User: A tryptophan on an exposed loop is the residue that stands out on this target, a putative oxidoreductase subunit from Gammaproteobacteria, or perhaps one domain of it. Several parts of the starting binder, a minibinder of 70 residues, gather around it. Here are the two sequences.
Target: MRIPECEYAFVHWGERCHVASNGDLVQIASFGANARIANSGDNVHIIASGEDSTIVSTGVVDSIILGPGGSAALAYHDGERVRFAVAIEGENNIRAGVRYRLNEQHQFVEC
Starting binder: QSASFKNPKSMELKDGAVYIYLRKNGKNYMVKATKKSLEIYRLKGDKKKLIQKYDAKDLKDLKEIDIEEQ

Here is the predicted structure of the unmutated complex.
């Protein structure tokens, strides 16, 4: 499985690391437990495989992978206002190590 | 503790390791990142050769990695 061509890839190892990213066409991987990843860029792919790590995004995230205990809140526009789609590992068939994207109905689907 | 790479072709997670594939100066490279290490391989056909290795603890934040030829 491949992530499309991007301008940069970033890899982070810090435990309890706070990662702030605002670039477009960015790939982010974080191994550290309890990482906090905040994104405002578009066309971003995020792997947060550390235990209990959290993703929050106001920009368009094209895919995510969560670790055990991981979660993500991804903003989208429903045509009238901004809303957040939430993925929680272990709920609604969201699994650690699996790549998800939001479909046109703003639901997480495996990709 | 972080590393960055320009213009990756792809990134994937397999068995706890992140793989990033790069092309630089007409040559193909594979980066393998694990929880504790970063390794860079030169790819030639079906063979790979380790050309750079870092322990993750030794990397400074936002370090852009230069791939050096041998």
């Amino acid at each position: 499985m491949r992530i499309p061509e991007c301008e940069y890839a970033f890899v982070h190892w810090g435990e309890r690391c706070h990662v702030a990213s605002n670039g477009d066409l960015v790939q982010i991987a974080s191994f550290g437990a309890n990482a906090r990843i905040a994104n405002s860029g578009d066309n971003v792919h995020i792997i947060a495989s550390g235990e209990d790590s959290t993703i929050v995004s106001t920009g368009v995230v094209d895919s995510i992978i969560l670790g055990p205990g991981g979660s993500a809140a991804l903003a989208y526009h429903d045509g009238e206002r901004v809303r957040f789609a939430v993925a929680i590992e272990g709920e609604n068939n969201i699994r650690a190590g699996v790549r998800y994207r939001l479909n046109e109905q703003h639901q997480f689907v495996e990709c | 503790q972080s590393a960055s790479f320009k213009n990756p072709k792809s990134m994937e997670l397999k068995d706890g390791a992140v793989y990033i594939y790069l092309r630089k100066n007409g040559k193909n490279y594979m980066v393998k990142a694990t929880k504790k290490s970063l390794e860079i391989y030169r790819l030639k056909g079906d063979k790979k050769k380790l050309i750079q290795k870092y322990d993750a603890k030794d990397l400074k934040d936002l370090k852009e990695i230069d791939i050096e030829e041998q």
How does the binder hold on, and how firmly is any of this known?

Model: The tryptophan is the target's Trp13. The binder's Ala3, Leu38, Ala56 and Leu59 pack against it, and its Gln1 and Thr34 form hydrogen bonds with it. Next to it, the binder's first strand pairs with the target strand that runs from Tyr8 to His12, through backbone hydrogen bonds from Ala3 to Val11 and from Phe5 to Ala9. The binder's Met11, Leu13 and Val18 cover a greasy patch around the target's Ile47. All of this, structures and binding effects alike, is calculated rather than measured, so whether any version really binds is unknown. The starting design is the first baseline, and an edit joins the baseline only if it is predicted to improve it.

User: Trial 1 pairs two edits in the binder's strands. Phe5 has its backbone hydrogen bond with the target's Ala9, and Leu13 packs on Ile47 and Ile65. Would you expect p.Phe5Val + p.Leu13Ile to loosen this binder's hold on the target?

Model: Yes, the hold is predicted to loosen, so the baseline stays as it is. Neither new side chain gets a placement that can be trusted. Valine is smaller than phenylalanine, which may matter at position 5, but the two edits came together and the blame can't be divided.

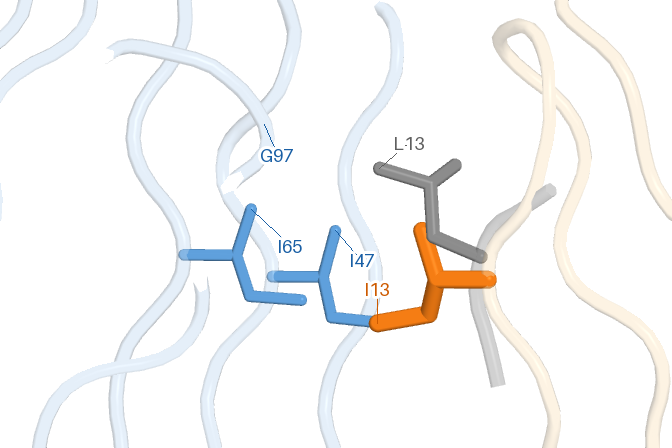
This close-up shows p.Leu13Ile, with the old side chain gray, the new one orange and the target's Ile47, Ile65 and Gly97 blue, the variant being laid onto the earlier design's pose. Dashes in these pictures mark polar contacts in a single prediction; the description keeps to bonds found in a majority of the models.

User: Trial 2 takes Phe5 alone, the residue paired with the target's Ala9, and makes it acidic. Good or bad for binding: p.Phe5Asp?

Model: Bad, by prediction, and the baseline is unchanged. The modelled position of Asp5 is too uncertain to read contacts from. A likely reason is that a charged side chain is a poor substitute for a large greasy one beside nonpolar residues such as Ala9.

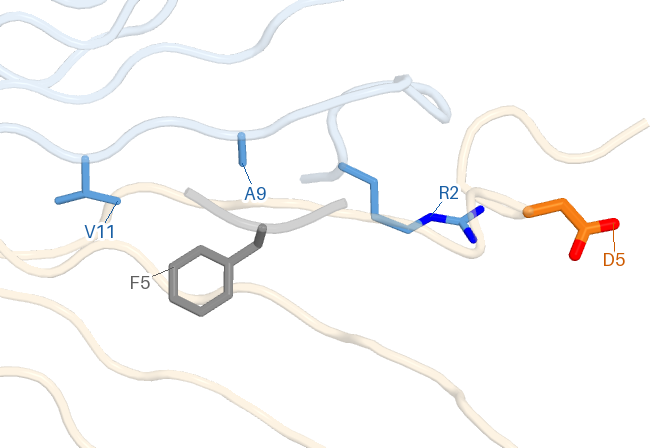
This close-up shows p.Phe5Asp near the target's Arg2, Ala9 and Val11, with the variant laid onto the earlier design's pose.

User: Trial 3 moves to the loop after that strand. The binder's Pro8 packs on the target's Cys6, Tyr8, Ala9 and Gln27. If p.Pro8Val were adopted, would it be worth keeping for binding purposes?

Model: Not especially; predicted binding barely changes, and the baseline keeps Pro8. Val8 forms a backbone hydrogen bond with the target's Glu7 and packs on Glu7 and Ala9, while the binder's Met11 gains a backbone hydrogen bond to Gln27. These gains probably offset the lost contacts with Cys6, Tyr8 and Gln27.

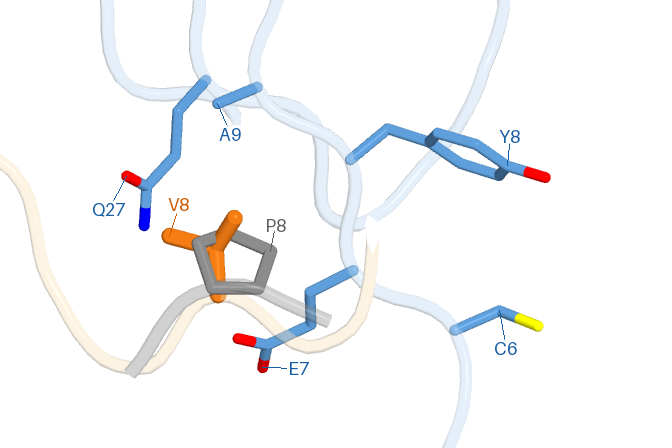
This close-up shows p.Pro8Val with the target's Cys6, Glu7, Tyr8, Ala9 and Gln27.

User: Trial 4 goes back to Phe5 and its backbone bond with Ala9, this time with a small, uncharged but polar residue. Evaluate p.Phe5Thr: better binder, worse binder, or equivalent?

Model: Worse binder, according to the prediction, so Phe5 remains in the baseline. Thr5 has no dependable modelled placement. Since threonine carries no charge, charge can't be the whole story at this position; the loss of greasy bulk is a plausible common thread.

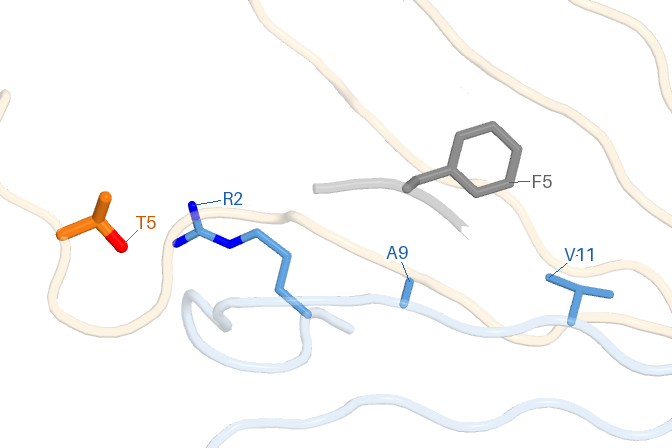
This close-up shows p.Phe5Thr near the target's Arg2, Ala9 and Val11, with the variant laid onto the earlier design's pose.

User: Trial 5 turns to the binder's second strand, where Met11 packs on the target's Ile3, Gln27 and Ile47. Would you expect p.Met11Leu to loosen this binder's hold on the target?

Model: No, the hold is predicted to stay about the same, and the baseline keeps its methionine. Leu11 still packs on Gln27 and Ile47. It loses Ile3 but gains a backbone hydrogen bond to Arg99. Both side chains are sizeable and nonpolar, which probably explains why the swap is tolerated.

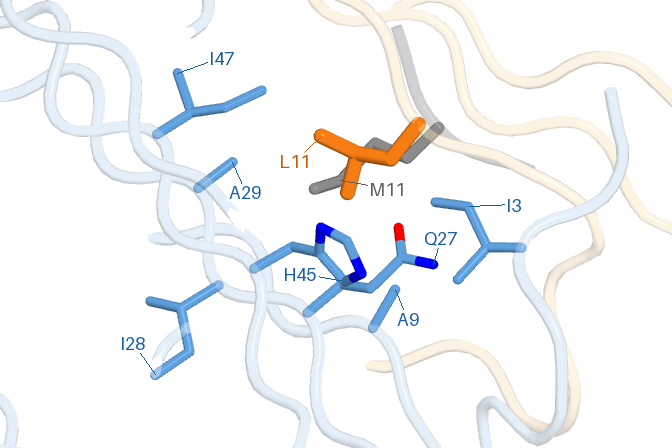
This close-up shows p.Met11Leu with the target's Ile3, Ala9, Gln27, Ile28, Ala29, His45 and Ile47.

User: Trial 6 puts a long, positively charged side chain at position 8, where Pro8 packs on Cys6, Tyr8, Ala9 and Gln27. Good or bad for binding: p.Pro8Lys?

Model: Bad, in the computed comparison, and the baseline stands. No reliable position emerges for Lys8. Uncharged valine was tolerated here, so the length and charge of lysine are the likely difficulty, even with the acidic Glu7 of the target close by.

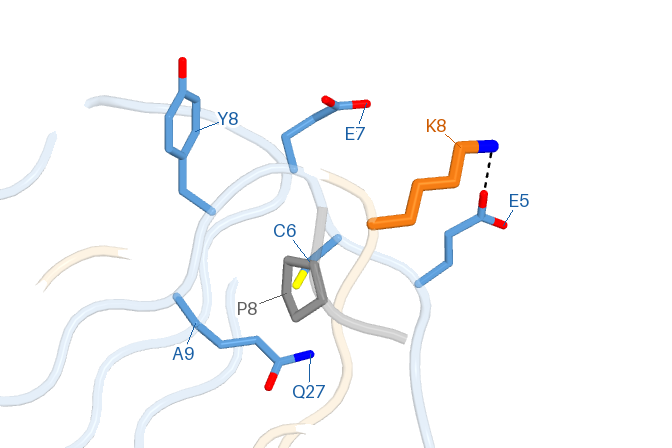
This close-up shows p.Pro8Lys with the target's Glu5, Cys6, Glu7, Tyr8, Ala9 and Gln27.

User: Trial 7 changes two greasy contacts at once: Met11, which packs on Ile3, Gln27 and Ile47, and Leu38, which packs on Trp13. If p.Met11Ser + p.Leu38Trp were adopted, would it be worth keeping for binding purposes?

Model: No, binding is predicted to decline sharply with it, and the baseline keeps both original residues. Neither Ser11 nor Trp38 can be placed with confidence. Serine is small and polar where leucine was tolerated, so it is a reasonable suspect, but the bulkier tryptophan changed alongside it and could be as much to blame.

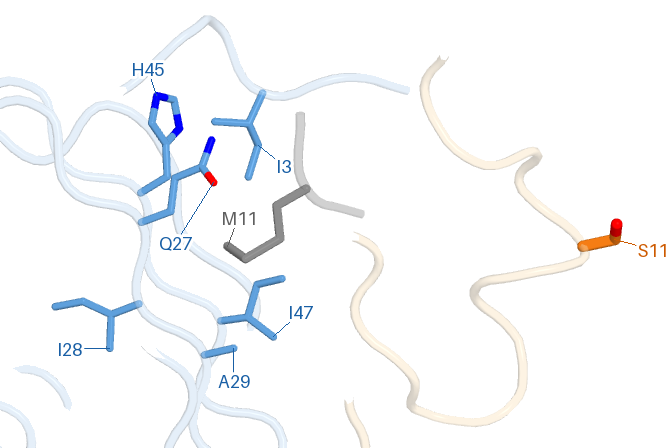
This close-up shows p.Met11Ser near the target's Ile3, Gln27, Ile28, Ala29, His45 and Ile47, with the variant laid onto the earlier design's pose.

User: Trial 8 is on the first strand, where the binder's Lys6 packs on the target's Tyr8. Evaluate p.Lys6Val: better binder, worse binder, or equivalent?

Model: Equivalent, or close to it, in the prediction, so the baseline keeps lysine. Val6 still packs on Tyr8. Elsewhere, Met11 gains a backbone hydrogen bond with Ile3 and Glu12 touches Met1, while Pro8 loses Gln27. The positive charge of lysine seems not to be essential here.

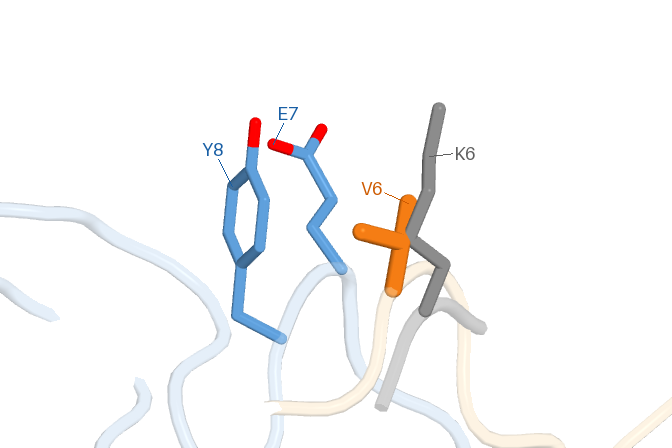
This close-up shows p.Lys6Val with the target's Glu7 and Tyr8.

User: Trial 9 makes two loop residues greasy. Asn7 has a backbone hydrogen bond with the target's Glu7, and Lys35 packs on Phe31. Would you expect p.Asn7Leu + p.Lys35Val to loosen this binder's hold on the target?

Model: Yes, it is expected to loosen, and the baseline is kept. Neither replacement has a well-defined modelled position. Both edits swap a polar side chain for a nonpolar one, which may suit these loops poorly, but nothing here shows which of them does the harm.

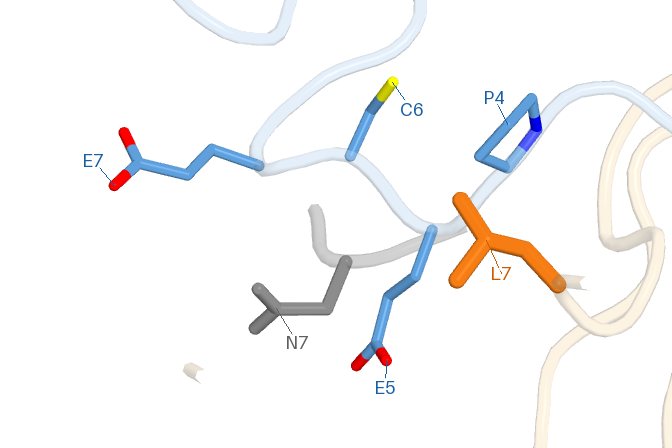
This close-up shows p.Asn7Leu near the target's Pro4, Glu5, Cys6 and Glu7, with the variant laid onto the earlier design's pose.

User: Trial 10 is a small change beside the tryptophan. Ala3 has a backbone hydrogen bond with Val11 and packs on Trp13. Good or bad for binding: p.Ala3Ser?

Model: Bad, as modelled, and alanine stays in the baseline. The contacts of Ser3 can't be read with any assurance. Serine is only a little larger than alanine, so its added polarity beside Val11 and Trp13 is the likelier problem.

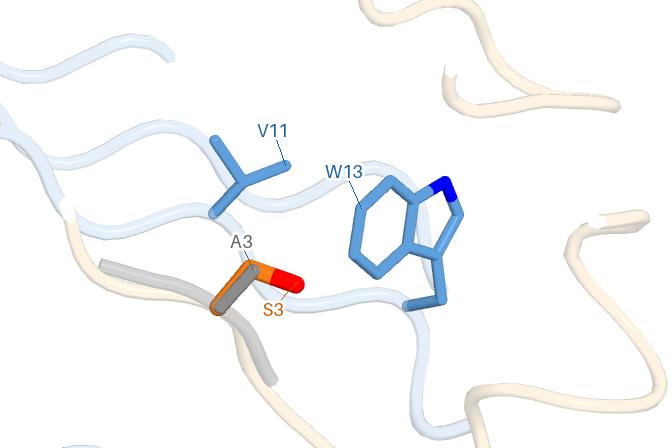
This close-up shows p.Ala3Ser with the target's Val11 and Trp13.

User: Trial 11 keeps position 3 nonpolar but makes it bigger, with Ala3 again starting from its bond to Val11 and its packing on Trp13. If p.Ala3Val were adopted, would it be worth keeping for binding purposes?

Model: Not especially; binding is predicted to be about level, and the baseline doesn't change. Val3 keeps both the backbone hydrogen bond with Val11 and the packing on Trp13. Beside the result for serine, this suggests that the position accepts some extra size more readily than extra polarity.

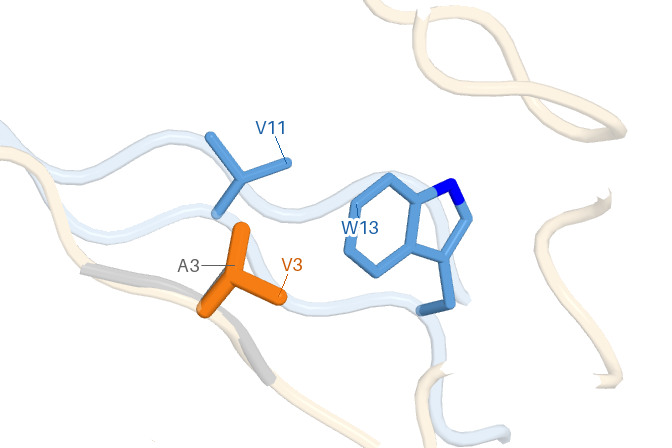
This close-up shows p.Ala3Val with the target's Val11 and Trp13.

User: Trial 12 returns to Phe5, whose contact is the backbone hydrogen bond with Ala9, and trades the aromatic ring for a branched greasy chain. Evaluate p.Phe5Leu: better binder, worse binder, or equivalent?

Model: Better binder, by prediction, so Leu5 enters the baseline. It keeps the backbone bond with Ala9 and now packs on that residue too. Met11 also reaches Ile28 and His45, and Leu62 touches Phe10. Position 5 seems to favor a sizeable nonpolar side chain that need not be aromatic.

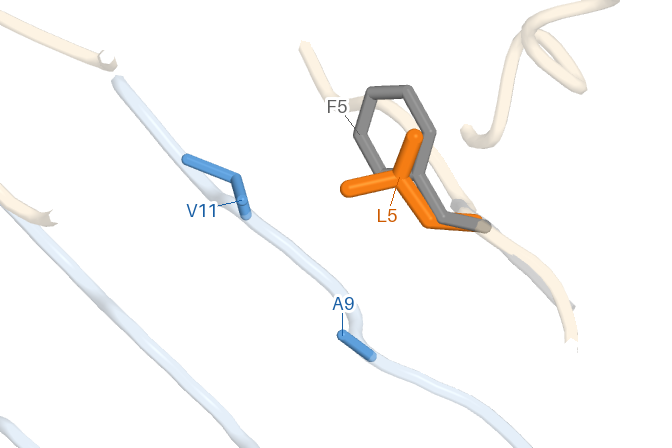
This close-up shows p.Phe5Leu with the target's Ala9 and Val11.

User: Trial 13 builds on that baseline with two edits. The binder's Ser37 makes only marginal contact with Trp13, and Leu62 packs on Phe10. Would you expect p.Ser37Thr + p.Leu62Gly to loosen this binder's hold on the target?

Model: No, it is predicted to tighten it by a large margin, and both edits join Leu5 in the baseline. The contacts don't explain why. Thr37 still only grazes Trp13, and Gly62 has no lasting contact with the target, so a greasy touch on Phe10 has been given up. The pair was never split, so neither edit can claim the gain.

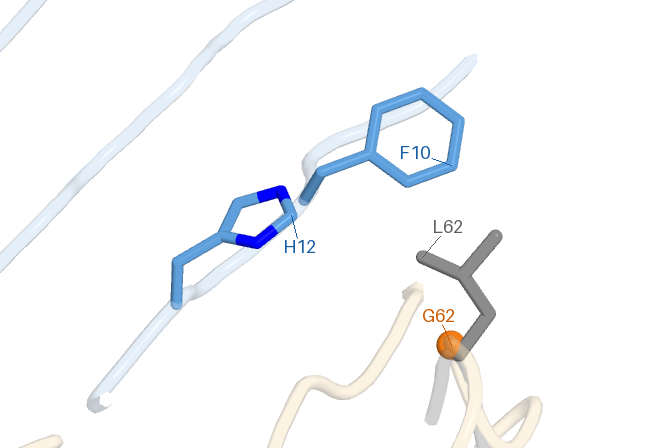
This close-up shows p.Leu62Gly with the target's Phe10 and His12.

User: Trial 14 reverses a charge and reshapes a greasy side chain. Lys6 packs on Tyr8, and Leu13 now packs on Ile47, Ser49 and Ile65. Good or bad for binding: p.Lys6Glu + p.Leu13Ile?

Model: Bad, and by a wide margin in the prediction, so the baseline keeps Lys6 and Leu13. Glu6 still packs on Tyr8, and Ile13 keeps Ile47 and Ile65 but loses Ser49. The switch from positive to negative charge is the more drastic change and may be the cause, though the pairing leaves that open.

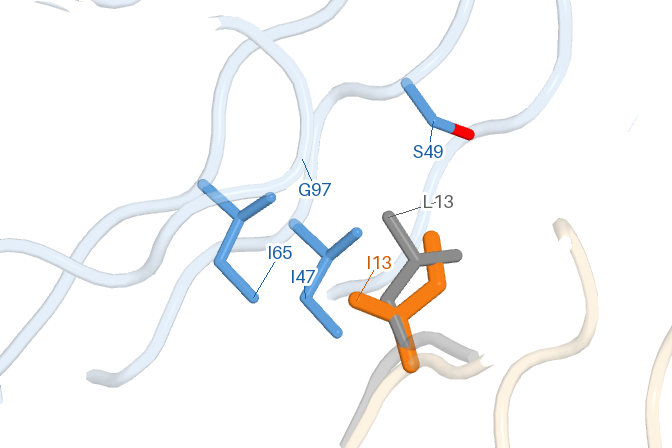
This close-up shows p.Leu13Ile with the target's Ile47, Ser49, Ile65 and Gly97.

User: Trial 15 trims position 8. In the current baseline, Pro8 has a backbone hydrogen bond with Cys6 and packs on Cys6, Tyr8, Ala9 and Gln27. If p.Pro8Ala were adopted, would it be worth keeping for binding purposes?

Model: Yes, binding is predicted to improve with it, and Ala8 joins the baseline. Its backbone hydrogen bond is with Glu7 instead, and it packs only on Ala9, while Met11 gains Ile46. Valine made the same bond with Glu7 without a gain, so that bond alone can't be the reason. A small nonpolar side chain may simply suit this spot.

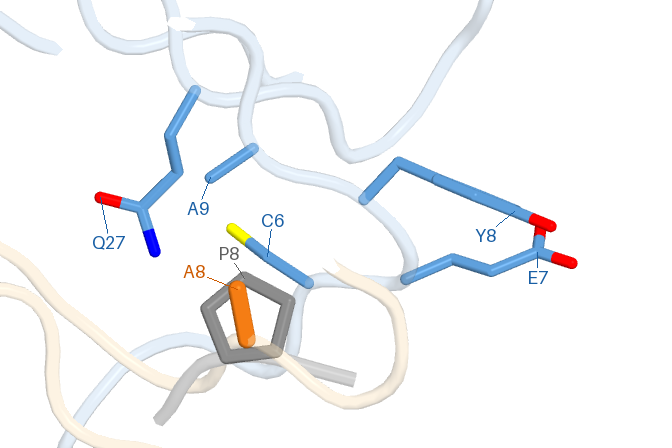
This close-up shows p.Pro8Ala with the target's Cys6, Glu7, Tyr8, Ala9 and Gln27.

User: Trial 16 enlarges a residue on the binder's third strand, where Ile20 packs on Ala9. Evaluate p.Ile20Tyr: better binder, worse binder, or equivalent?

Model: Worse binder, and much worse as computed, so isoleucine stays in the baseline. Tyr20 packs on both Ala9 and Val11, yet the neighboring loop shifts its contacts: Ala8 loses Glu7 and Ala9 and bonds through its backbone to Cys6 and Gln27. The larger side chain probably disturbs its surroundings more than its extra contact repays.

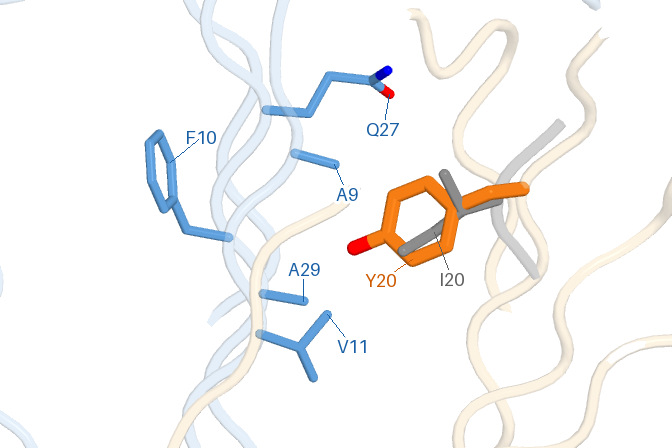
This close-up shows p.Ile20Tyr with the target's Ala9, Phe10, Val11, Gln27 and Ala29.

User: Trial 17 tries another greasy residue at position 6, where Lys6 packs on Tyr8. Would you expect p.Lys6Ile to loosen this binder's hold on the target?

Model: Yes, it is predicted to loosen it greatly, and lysine remains in the baseline. Ile6 leaves Tyr8 and packs on Arg101 instead. Valine, tried on an earlier baseline, stayed on Tyr8 and came out level, so greasiness alone doesn't account for this; the lost contact with Tyr8 may.

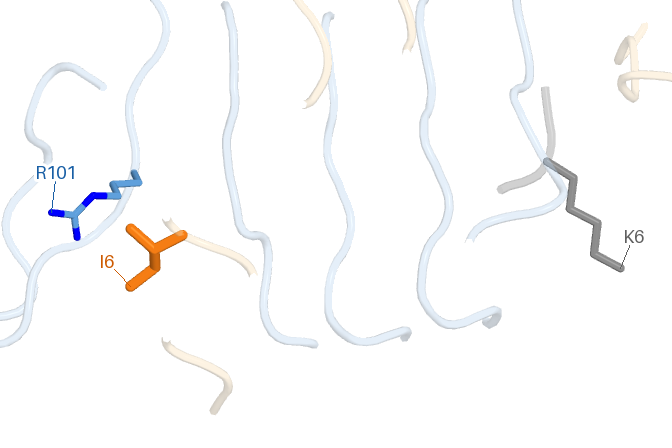
This close-up shows p.Lys6Ile with the target's Arg101, the old binder being laid onto the new pose.

User: Trial 18 tests Leu13 by itself. It packs on Ile47 and Ile65, and the replacement is small and polar. Good or bad for binding: p.Leu13Ser?

Model: Neither good nor bad; the prediction is about even, and the baseline keeps leucine. Ser13 has only a faint touch on Ile47 and Ile65, and Met11 loses Ile46. Leucine's greasy contacts here seem to contribute less than their chemistry would suggest, perhaps because Met11 and Val18 still cover Ile47.

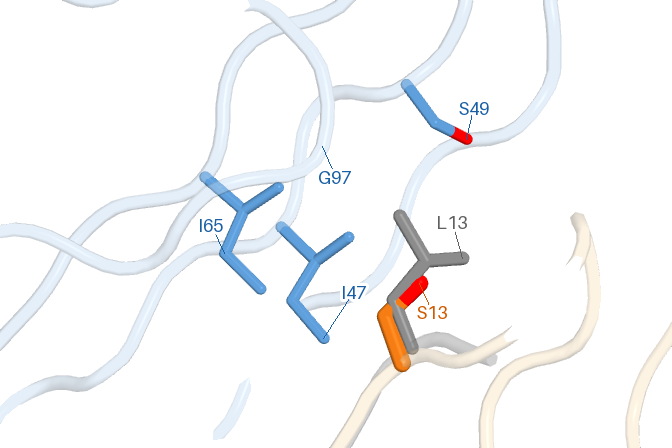
This close-up shows p.Leu13Ser with the target's Ile47, Ser49, Ile65 and Gly97.

User: Trial 19 places two opposite charges at the start of the binder. Gln1 has a backbone hydrogen bond with Trp13, and Ser2 packs on His12. If p.Gln1Lys + p.Ser2Glu were adopted, would it be worth keeping for binding purposes?

Model: No, binding is predicted to decline with it, and the baseline holds. Lys1 keeps the backbone bond with Trp13 and Glu2 still packs on His12, so the contacts don't explain the drop. The added charges are a possible cause, but the two edits weren't separated.

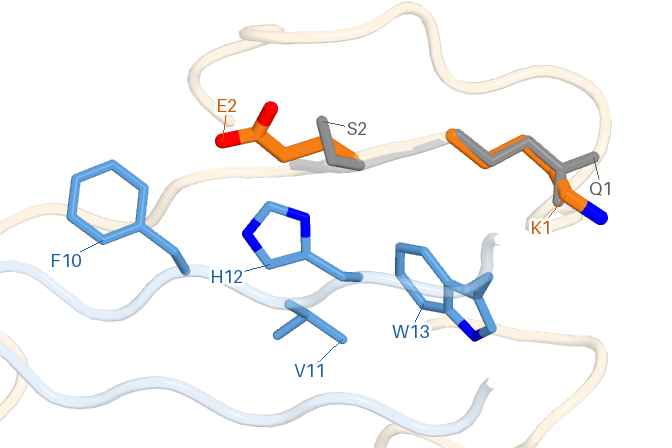
This close-up shows p.Gln1Lys + p.Ser2Glu with the target's Phe10, Val11, His12 and Trp13.

User: Which design is the overall best, then?

Model: It is the baseline left after trial 15, which carries p.Phe5Leu + p.Pro8Ala + p.Ser37Thr + p.Leu62Gly. It is predicted to bind far better than the starting design, with a confidently modelled interface.
Final binder: QSASLKNAKSMELKDGAVYIYLRKNGKNYMVKATKKTLEIYRLKGDKKKLIQKYDAKDLKDGKEIDIEEQ

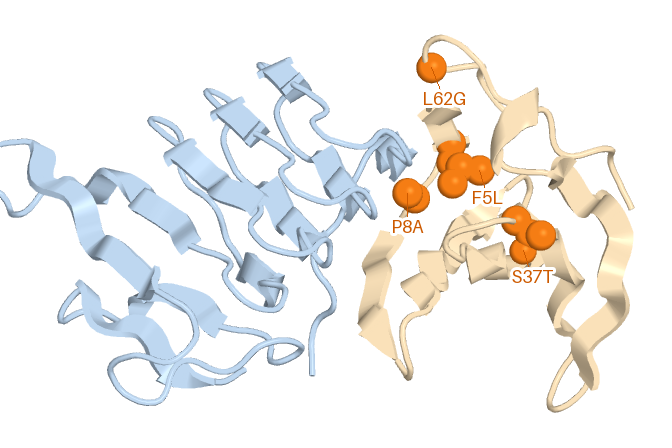
The whole final complex is shown with the target in pale blue, the binder in pale orange, and the side chains that differ from the start as orange spheres.

User: What does this target want from a binder?

Model: The predictions favor a first strand that pairs with the target from Glu7 to Trp13 and carries mostly modest, nonpolar side chains where it meets the target. Position 5, beside Ala9, does best with leucine; aspartate and threonine both fare worse, as does valine in a paired edit. Position 3, against Val11 and Trp13, takes alanine or valine but not serine. Position 8 favors small alanine, tolerates proline or valine, and suffers with lysine.

Position 6 should stay on Tyr8. Lysine does that and valine matches it, while isoleucine drifts away and is costly. Glutamate also looks risky, though it was only tried with a second edit.

On the patch around Ile47, position 11 wants a sizeable nonpolar side chain, methionine or leucine; serine there was part of a steep loss shared with another edit. Position 13 is more forgiving, since serine roughly equals leucine. Position 20, near Ala9, is best left as isoleucine rather than enlarged to tyrosine.

Around Trp13, the final design keeps Ala3, Leu38, Ala56 and Leu59, a mostly small or greasy set. Added charge at positions 1 and 2 is best avoided, at least as a pair. The threonine at 37 and glycine at 62 are worth keeping together, because their large predicted gain has no visible cause in the contacts and can't be assigned to either one.